Client: I want to understand which surface of this target the antibody covers. The target is a DUF3320 domain-containing protein from Mycobacteriales, and the binder is an Fv with a heavy chain (HC) and a light chain (LC). Both are numbered sequentially along each chain as shown.
Target sequence: MLGDRTDLDRTNSASVRRIITDAVRETVETEGPIALDRLARVVANRFGYDRVSAARKAFVIDCVPTELVHSGPLGTFVWPHQIDRATWAGYRTTPDDMTRSLNEIAPEEIVNAMKAACSSAGLESEPLMRATMAIFNQRRLAGASRERLESCIAAGLADGRLIRIGSHIRPGA
Starting binder, HC then LC: VH: QVQLQESGPGLVKPSETLSLTCAVSGYSISSGYNWGWIRQPPGKGLEWIGSIDAILKTYYNPSLKSRVTISVDTSKNQFSLKLSSVTAADTAVYYCAGIDPYSFYIANWGQGTLVTVSS VL: QSVLTQPPSVSAAPGQKVTISCSGSSSNIGGYSVSWYQQLPGTAPKLLIYDNNRRASGIPDRFSGSKSGTSATLGITGLQTGDEADYYCGTNEKGYHIVFGGGTKLEIK

Predicted complex (target, then binder):
Amino acid sequence: MLGDRTDLDRTNSASVRRIITDAVRETVETEGPIALDRLARVVANRFGYDRVSAARKAFVIDCVPTELVHSGPLGTFVWPHQIDRATWAGYRTTPDDMTRSLNEIAPEEIVNAMKAACSSAGLESEPLMRATMAIFNQRRLAGASRERLESCIAAGLADGRLIRIGSHIRPGA
Amino acid sequence: QVQLQESGPGLVKPSETLSLTCAVSGYSISSGYNWGWIRQPPGKGLEWIGSIDAILKTYYNPSLKSRVTISVDTSKNQFSLKLSSVTAADTAVYYCAGIDPYSFYIANWGQGTLVTVSS
Amino acid sequence: QSVLTQPPSVSAAPGQKVTISCSGSSSNIGGYSVSWYQQLPGTAPKLLIYDNNRRASGIPDRFSGSKSGTSATLGITGLQTGDEADYYCGTNEKGYHIVFGGGTKLEIK
């Protein structure tokens, strides 16, 4: 499809890049922390594409300010510049129009939800993972979803958002 | 501030098991960092050996995987390395490490201990 | 064998600036954050830079880091004789594995 919407397929235009970068910054401010691939889709959709090709995603990604991007073993996410990843305590449960897979949710957000899901008495790992799945409207605790939630438990224990007492995991201070 | 101190024999015979312990102070080992081991042969570069996370899942360098065991002793606030079937190629300074749980960079390094593999 | 490529050495005079490159691939630097470590002679390494461009606590702002594509760069300005050291880049591979560059010896002449 050609026209104004095909400007995503044209690189090196300074005005097009500025427009995309502004849209990226606005989207990150309202929906961040956001998975990089998801951000690319959301921004491309604002320019009227029904589908987002790999080339269009790559162009949008190239326009993302690199200082906002965090890439690690638990995924690549784009953060609002005013948010400190280490101290941000939020998580989002908005249904239907904000549906995200677990891989599209920042590990810090998952850990924050886990902190909220366990009580002062705590939960064992399996019930905690199921409660977290429920918070994010995920259906099946198996394979990749289990691995991601286990990795988030490990990260939360290591950074002190979660604490282990016996077989139970509780909120950290 | 976390502090890390390696201990163990400085001399190990070929084919035997290299065994090191890292004492952790300033943090509880069960809720501080992920923990790991890095080595450096004399005059050469750094090589990651492996790591252990807060749920005791281990990650090992593929080139060493069959010979490496990393474990935690929470009662002593220590973690350990065993490297089996050593050869002269395993002579190195061994560092224990505190590893960031999200980005997996080495946040804290021990002082290092030289282990020589020699008959 | 180092997974990441660094020049074996660089040299500069006191007060000058130097850059140290670290070259990798889409499977490491291209997908993960870069860290930098300083190893003074006879000592353990210490963290200088994490998350591509963030300074560790206590590291002066004359140390800087950047990443572009599959390459990273450590910059040091206002060089001092105490900066003479080996410098290593590090990142991840296959998620949780840690890989290093071969190291760069900085000589202050």

Consultant: The HC lies mostly over a target helix whose exposed face is small and greasy: Ala154, Ala155, Leu157 and Ala158, with the acidic Glu150 and Asp159 nearby. HC Asp53, Ala54 and Ile55 in CDR-H2 rest on that face. In CDR-H3, Pro101 touches Ala155 and Ala158, while Tyr102 reaches Pro107, Glu108 and Ala155 and hydrogen-bonds to Asp159. The LC covers a neighboring strand and loop, Ser71 through Leu74, and LC Asp51 forms a salt bridge with target Arg85. All of this, structures and outcomes alike, comes from computation and not from the bench, so whether any version really binds is unknown.

Client: Take a mutant with two CDR-L3 edits, tryptophan in place of LC Asn92 and arginine in place of LC Tyr96. Asn92 touches target Pro73; Tyr96 covers Pro73 and Leu74 and hydrogen-bonds to Ser151. Does it gain or lose affinity for the target?

Consultant: It loses affinity, by a large predicted margin, so the starting design remains the incumbent. The model can't settle on a trustworthy placement, so there are no new contacts to read. Arginine gives up tyrosine's aromatic ring, which may matter beside a proline, but the pair can't be separated.

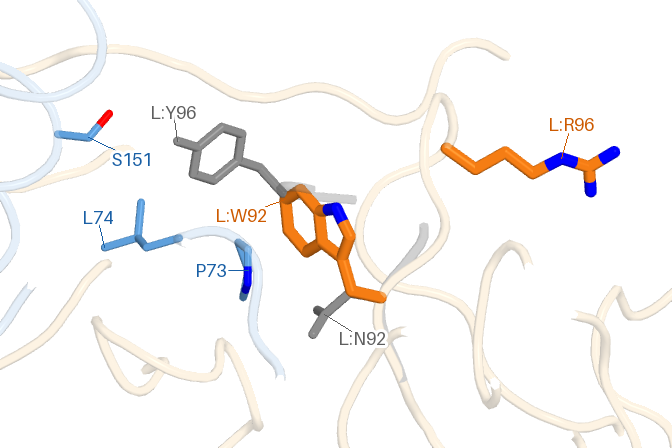
Arginine in place of LC Tyr96 and tryptophan in place of LC Asn92, laid onto the earlier pose, with old side chains gray, new ones orange, and target Pro73, Leu74 and Ser151 blue. Here and below, any dashes link polar atoms that lie close in one sampled model; some don't hold up in repeat predictions, and the text doesn't count them.

Client: Next, leucine in place of HC Ser31 in CDR-H1, together with histidine in place of LC Gly95 in CDR-L3. Ser31 only grazes target Leu157 and Ala158, and Gly95 only brushes Pro73. How does this change affinity?

Consultant: It probably leaves it about unchanged, and the incumbent stays. Leu31 makes light contact with a wider patch that adds Gly160, Leu162 and Ile163, while His95 lies against Pro73 and hydrogen-bonds to its backbone. These extra contacts seem to add little, perhaps because those at Leu31 are so slight.

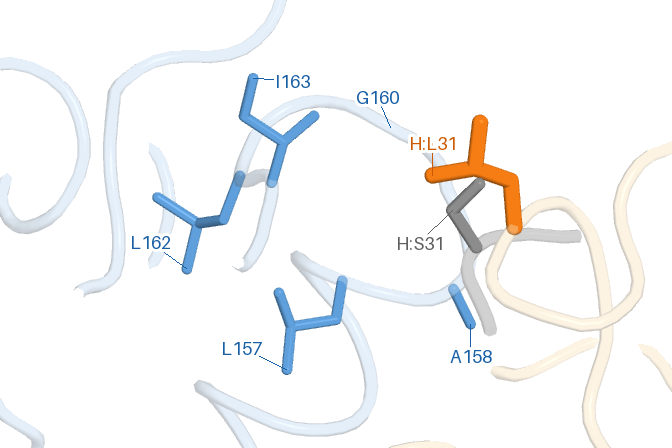
Leucine in place of HC Ser31, near target Leu157, Ala158, Gly160, Leu162 and Ile163.

Client: I hope you don't mind my asking, but does tryptophan in place of LC Tyr32 reduce how well the binder holds on? That CDR-L1 tyrosine sits against target Gly72.

Consultant: Yes, the predicted hold is greatly reduced, and the incumbent stands. No reliable pose emerges. Tryptophan is aromatic too, so a ring alone doesn't seem to be enough; its larger size may be the trouble.

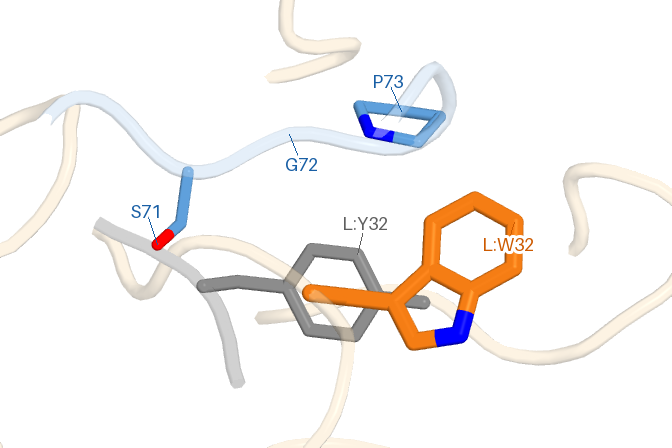
Tryptophan in place of LC Tyr32, near target Ser71, Gly72 and Pro73.

Client: Then valine at the same spot, in place of LC Tyr32, again judged by that contact with Gly72. Stronger binder, weaker binder, or no change?

Consultant: Weaker binder, and far weaker by prediction, so the incumbent is kept. The modelled complex is again too uncertain to read. Valine is much smaller and has neither ring nor hydroxyl, so it probably can't cover what tyrosine covers.

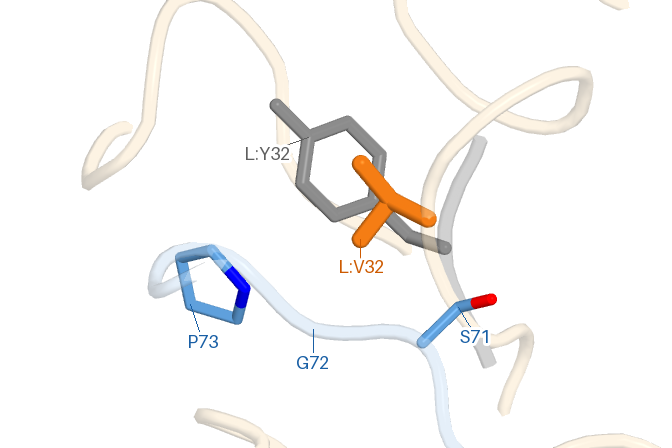
Valine in place of LC Tyr32, near target Ser71, Gly72 and Pro73.

Client: Consider a CDR-L1 pair: glutamine in place of LC Tyr32 and threonine in place of LC Ser33. Tyr32 rests on Gly72. Ser33 hydrogen-bonds to target Ser71 backbone to backbone, and its side chain also bonds to that backbone. Does the mutant gain or lose affinity?

Consultant: It loses affinity, with a large predicted drop, and the incumbent is unchanged. The placement is not dependable. Glutamine is polar but lacks the aromatic ring, which fits the trouble seen with valine, though threonine's share can't be told apart.

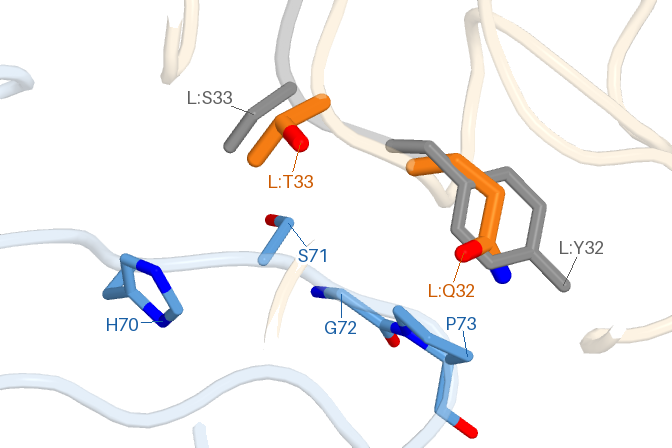
Glutamine in place of LC Tyr32 and threonine in place of LC Ser33, near target His70, Ser71, Gly72 and Pro73.

Client: Over to CDR-H2. HC Ala54 nestles against target Ala154 and Leu157. How does isoleucine in place of Ala54 change affinity?

Consultant: It probably lowers it, and by a lot, so the incumbent holds its place. The model gives no placement worth trusting. Isoleucine is just as greasy but bulkier, which suggests there is little spare room against the helix.

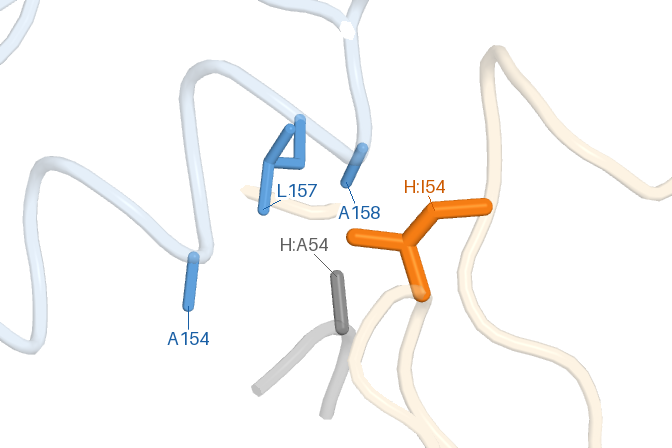
Isoleucine in place of HC Ala54, near target Ala154, Leu157 and Ala158.

Client: Does a mutant with arginine in place of HC Ser31 and tryptophan in place of HC Phe104 hold on less well? Ser31 skims Leu157 and Ala158; Phe104, in CDR-H3, lies on Pro73.

Consultant: Yes, the hold is expected to be much reduced, and the incumbent survives. Arg31 and Trp104 touch the same target residues as before, and HC Lys57 gains a salt bridge with Glu147. But LC Tyr96 loses Pro73, Leu74 and its hydrogen bond to Ser151. Those losses may explain the drop, though not which edit causes it.

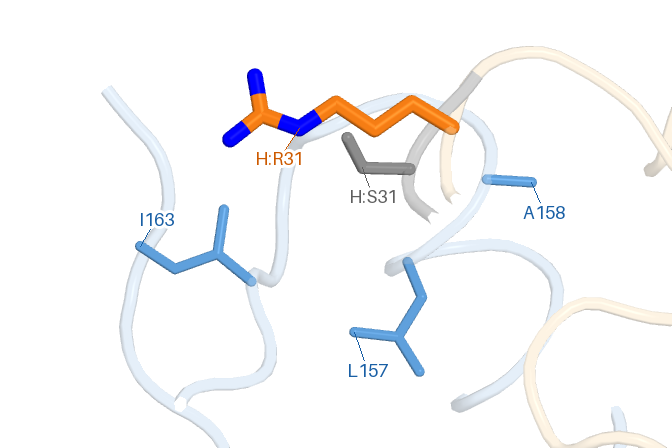
Arginine in place of HC Ser31, near target Leu157, Ala158 and Ile163.

Client: Back to CDR-L3 for a single edit: tyrosine in place of LC Asn92, which touches Pro73. Which bin: stronger, weaker, or no change?

Consultant: Weaker binder, again by a wide predicted margin, and the incumbent remains. No pose is firm enough to interpret. The site may not accept a large aromatic side chain where a small polar one sits.

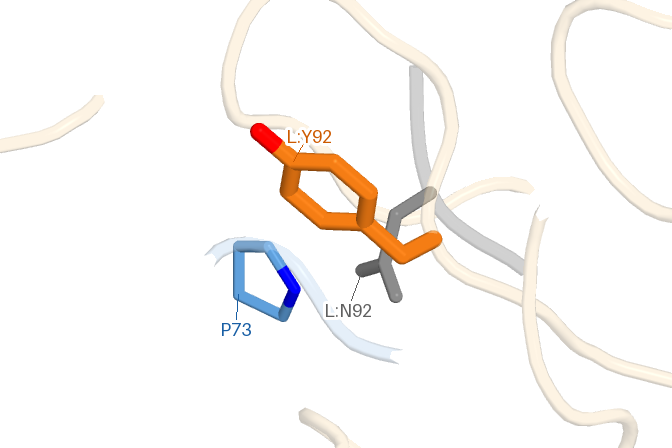
Tyrosine in place of LC Asn92, near target Pro73.

Client: HC Ile55, in CDR-H2, lies against target Glu150 and Ala154. With phenylalanine in place of Ile55, does the mutant gain or lose affinity?

Consultant: It loses affinity, with a large computed fall, so the incumbent stays. The modelled position is unreliable. Phenylalanine keeps the greasy character but is bulkier, so size is the likelier problem.

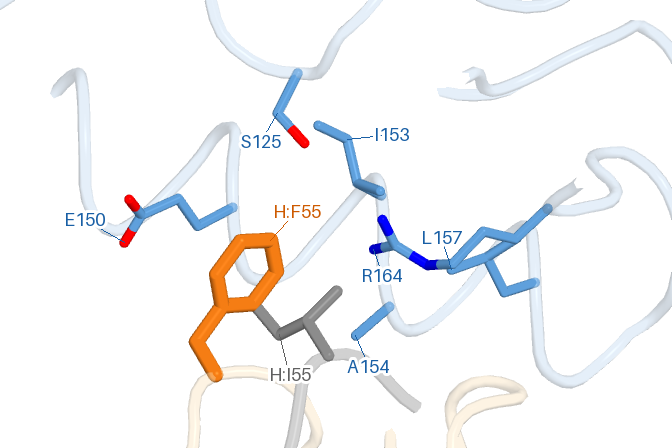
Phenylalanine in place of HC Ile55, near target Ser125, Glu150, Ile153, Ala154, Leu157 and Arg164.

Client: What about threonine in place of HC Ser31, the CDR-H1 residue that just reaches Leu157 and Ala158? How does it change affinity?

Consultant: It probably raises it, by a plain predicted step, and this mutant becomes the incumbent, so Thr31 is carried forward. The listed contacts are the same light ones to Leu157 and Ala158, so they don't explain the gain. Threonine's extra methyl beside a greasy patch is a possible reason, no more.

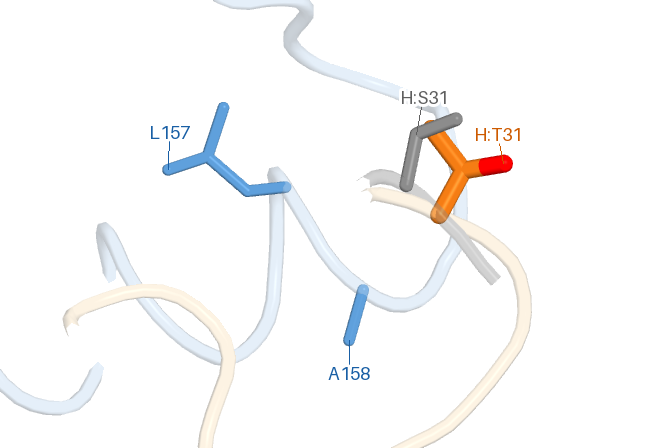
Threonine in place of HC Ser31, near target Leu157 and Ala158.

Client: With Thr31 in place, consider tyrosine in place of HC Phe104 and aspartate in place of LC Ser33. Phe104 covers Pro73, and the Ser33 side chain hydrogen-bonds to the backbone of Ser71. Does this reduce the hold?

Consultant: No, the hold is predicted to become plainly firmer, and the mutant takes over as the incumbent, carrying Thr31, Tyr104 and Asp33. Tyr104 still lies on Pro73. Asp33 keeps the side-chain bond to the Ser71 backbone, makes a backbone-to-backbone bond there, and adds contact and a hydrogen bond with target His70. An acidic group suits a histidine neighbor, but the two edits arrive together, so neither earns sole credit.

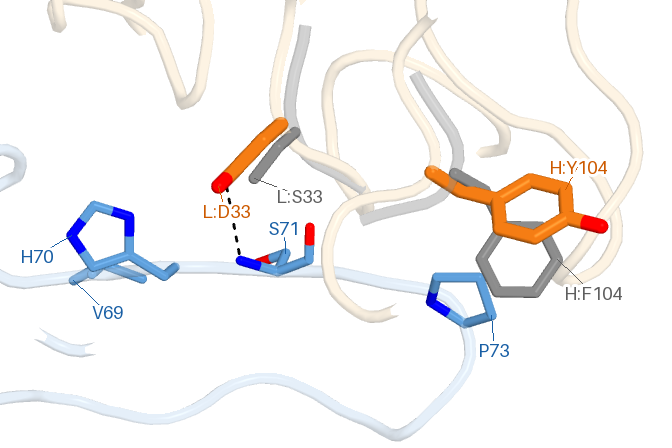
Aspartate in place of LC Ser33 and tyrosine in place of HC Phe104, near target Val69, His70, Ser71 and Pro73.

Client: Against that incumbent, lysine in place of HC Ile55, which still rests on Glu150 and Ala154. Stronger, weaker, or no change?

Consultant: Weaker binder, far weaker by prediction, and the incumbent stays. The binder settles in a different pose, where Lys55 has no lasting contact with the target. A long charged side chain seems a poor substitute for a compact greasy one here.

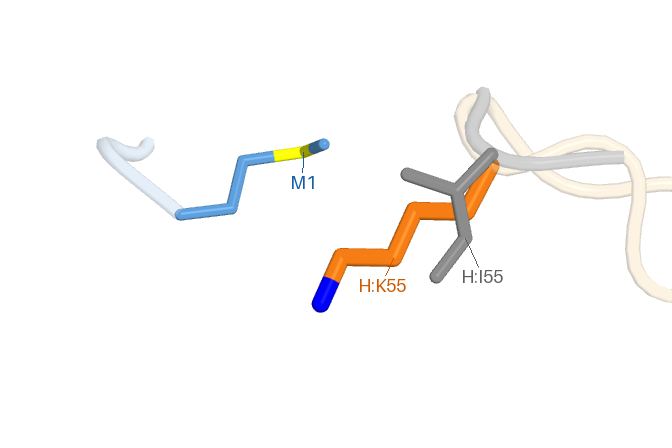
Lysine in place of HC Ile55, with the old binder laid onto the new pose and target Met1 drawn.

Client: Then glutamate in place of LC Gly95, the CDR-L3 residue that skirts Pro73. Does this mutant gain or lose affinity?

Consultant: Neither; predicted affinity is about the same, so the incumbent is kept without this edit. Glu95 now rests properly against Pro73, yet this brings no visible benefit. The position seems tolerant, perhaps because it sits at the margin.

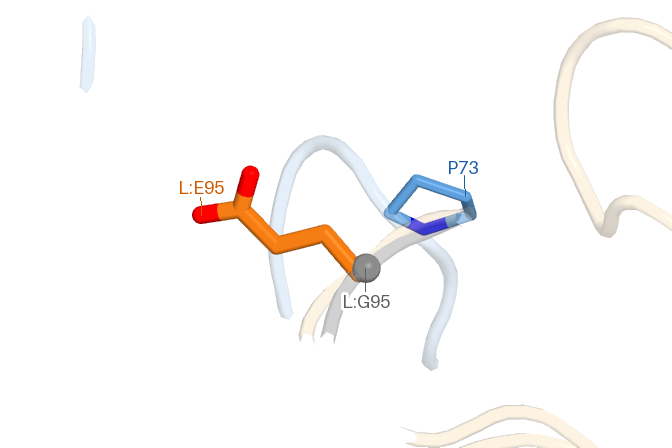
Glutamate in place of LC Gly95, near target Pro73.

Client: HC Asp53, in CDR-H2, sits on target Ala154. How does serine in place of Asp53 change affinity?

Consultant: It probably lowers it, by a large amount, and the incumbent stands. Ser53 only skims Ala154, and across the interface LC Asp33 loses its hydrogen bond to His70. Serine is smaller and uncharged, which may leave the loop less well seated.

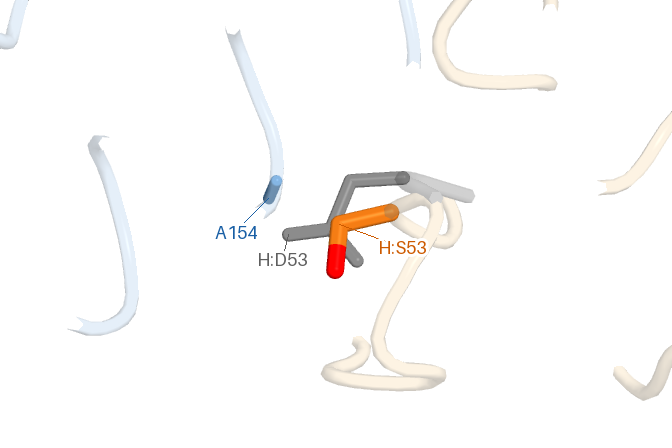
Serine in place of HC Asp53, near target Ala154.

Client: Does arginine in place of HC Ile55, the residue against Glu150 and Ala154, reduce the hold?

Consultant: Yes, the hold is much reduced in the predictions, and the incumbent stays. Yet Arg55 keeps both neighbors and adds a salt bridge with Glu147, while LC Arg54 gains one with Asp84. The one listed loss is HC Asp53's contact with Ala154. The new charge pairs evidently don't compensate, perhaps because arginine is too large and polar for this spot.

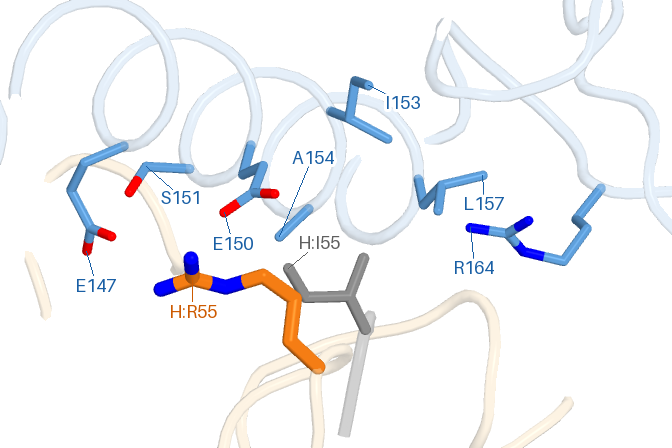
Arginine in place of HC Ile55, near target Glu147, Glu150, Ser151, Ile153, Ala154, Leu157 and Arg164.

Client: And tyrosine in place of HC Asp53, given that contact with Ala154: stronger, weaker, or no change?

Consultant: Weaker binder, by a large predicted margin, so the incumbent is retained. Tyr53 lightly meets Leu74 and Ser151 instead. HC Tyr33 loses its backbone-to-backbone bond with Ala158, Ala54 loses Leu157, and Ile55 loses Glu150. Tyrosine's bulk probably displaces the loop.

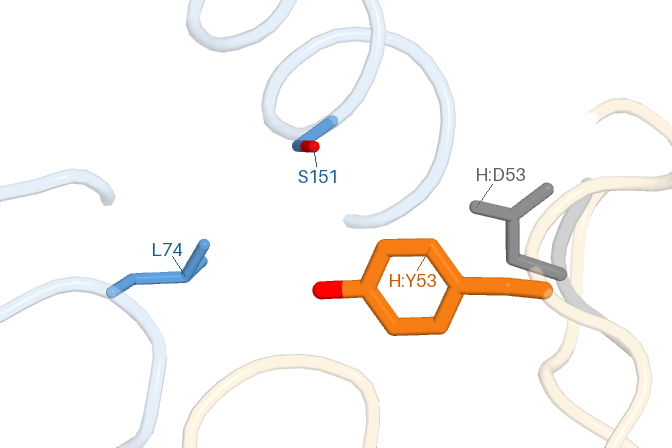
Tyrosine in place of HC Asp53, with the old binder laid onto the new pose and target Leu74 and Ser151 drawn.

Client: That was the last mutant. Which design finishes as the overall best?

Consultant: The one with HC Thr31, HC Tyr104 and LC Asp33. It is predicted to bind far more strongly than the starting design, and its modelled interface is confident.
Final binder, HC then LC: VH: QVQLQESGPGLVKPSETLSLTCAVSGYSISTGYNWGWIRQPPGKGLEWIGSIDAILKTYYNPSLKSRVTISVDTSKNQFSLKLSSVTAADTAVYYCAGIDPYSYYIANWGQGTLVTVSS VL: QSVLTQPPSVSAAPGQKVTISCSGSSSNIGGYDVSWYQQLPGTAPKLLIYDNNRRASGIPDRFSGSKSGTSATLGITGLQTGDEADYYCGTNEKGYHIVFGGGTKLEIK

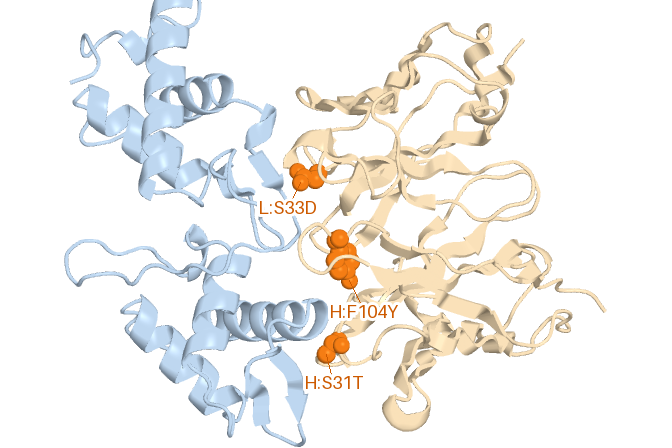
The whole final complex, target pale blue and binder pale orange, with the side chains that differ from the start as orange spheres.

Client: So what does this target want from a binder?

Consultant: On the helix, the predictions favor a close, compact fit. HC Ala54 should stay small, and HC Ile55 should stay greasy and mid-sized, since phenylalanine, lysine and arginine all fail there, even with a new salt bridge. HC Asp53 is best left alone, as both smaller serine and bulkier tyrosine cost a great deal. Nearby, HC position 31 favors threonine; leucine looks neutral and arginine poor, though each of those came with a second edit.

On the strand and loop, LC Tyr32 looks hard to replace, and LC Asp33 suits Ser71 and His70. Over Pro73, HC Tyr104 works well. Credit for Asp33 and Tyr104 stays shared, because they were only tried together. LC Asn92 should not become a large aromatic, while LC Gly95 tolerates change without reward.

HC Pro101, HC Tyr102 and LC Asp51 were never varied, but their contacts, including the bonds to Asp159 and Arg85, persist in the final model, so keeping them is the cautious choice. Above all, avoid bulk against the helix, and don't count an added contact or charge pair as a gain if it disturbs the rest of the fit.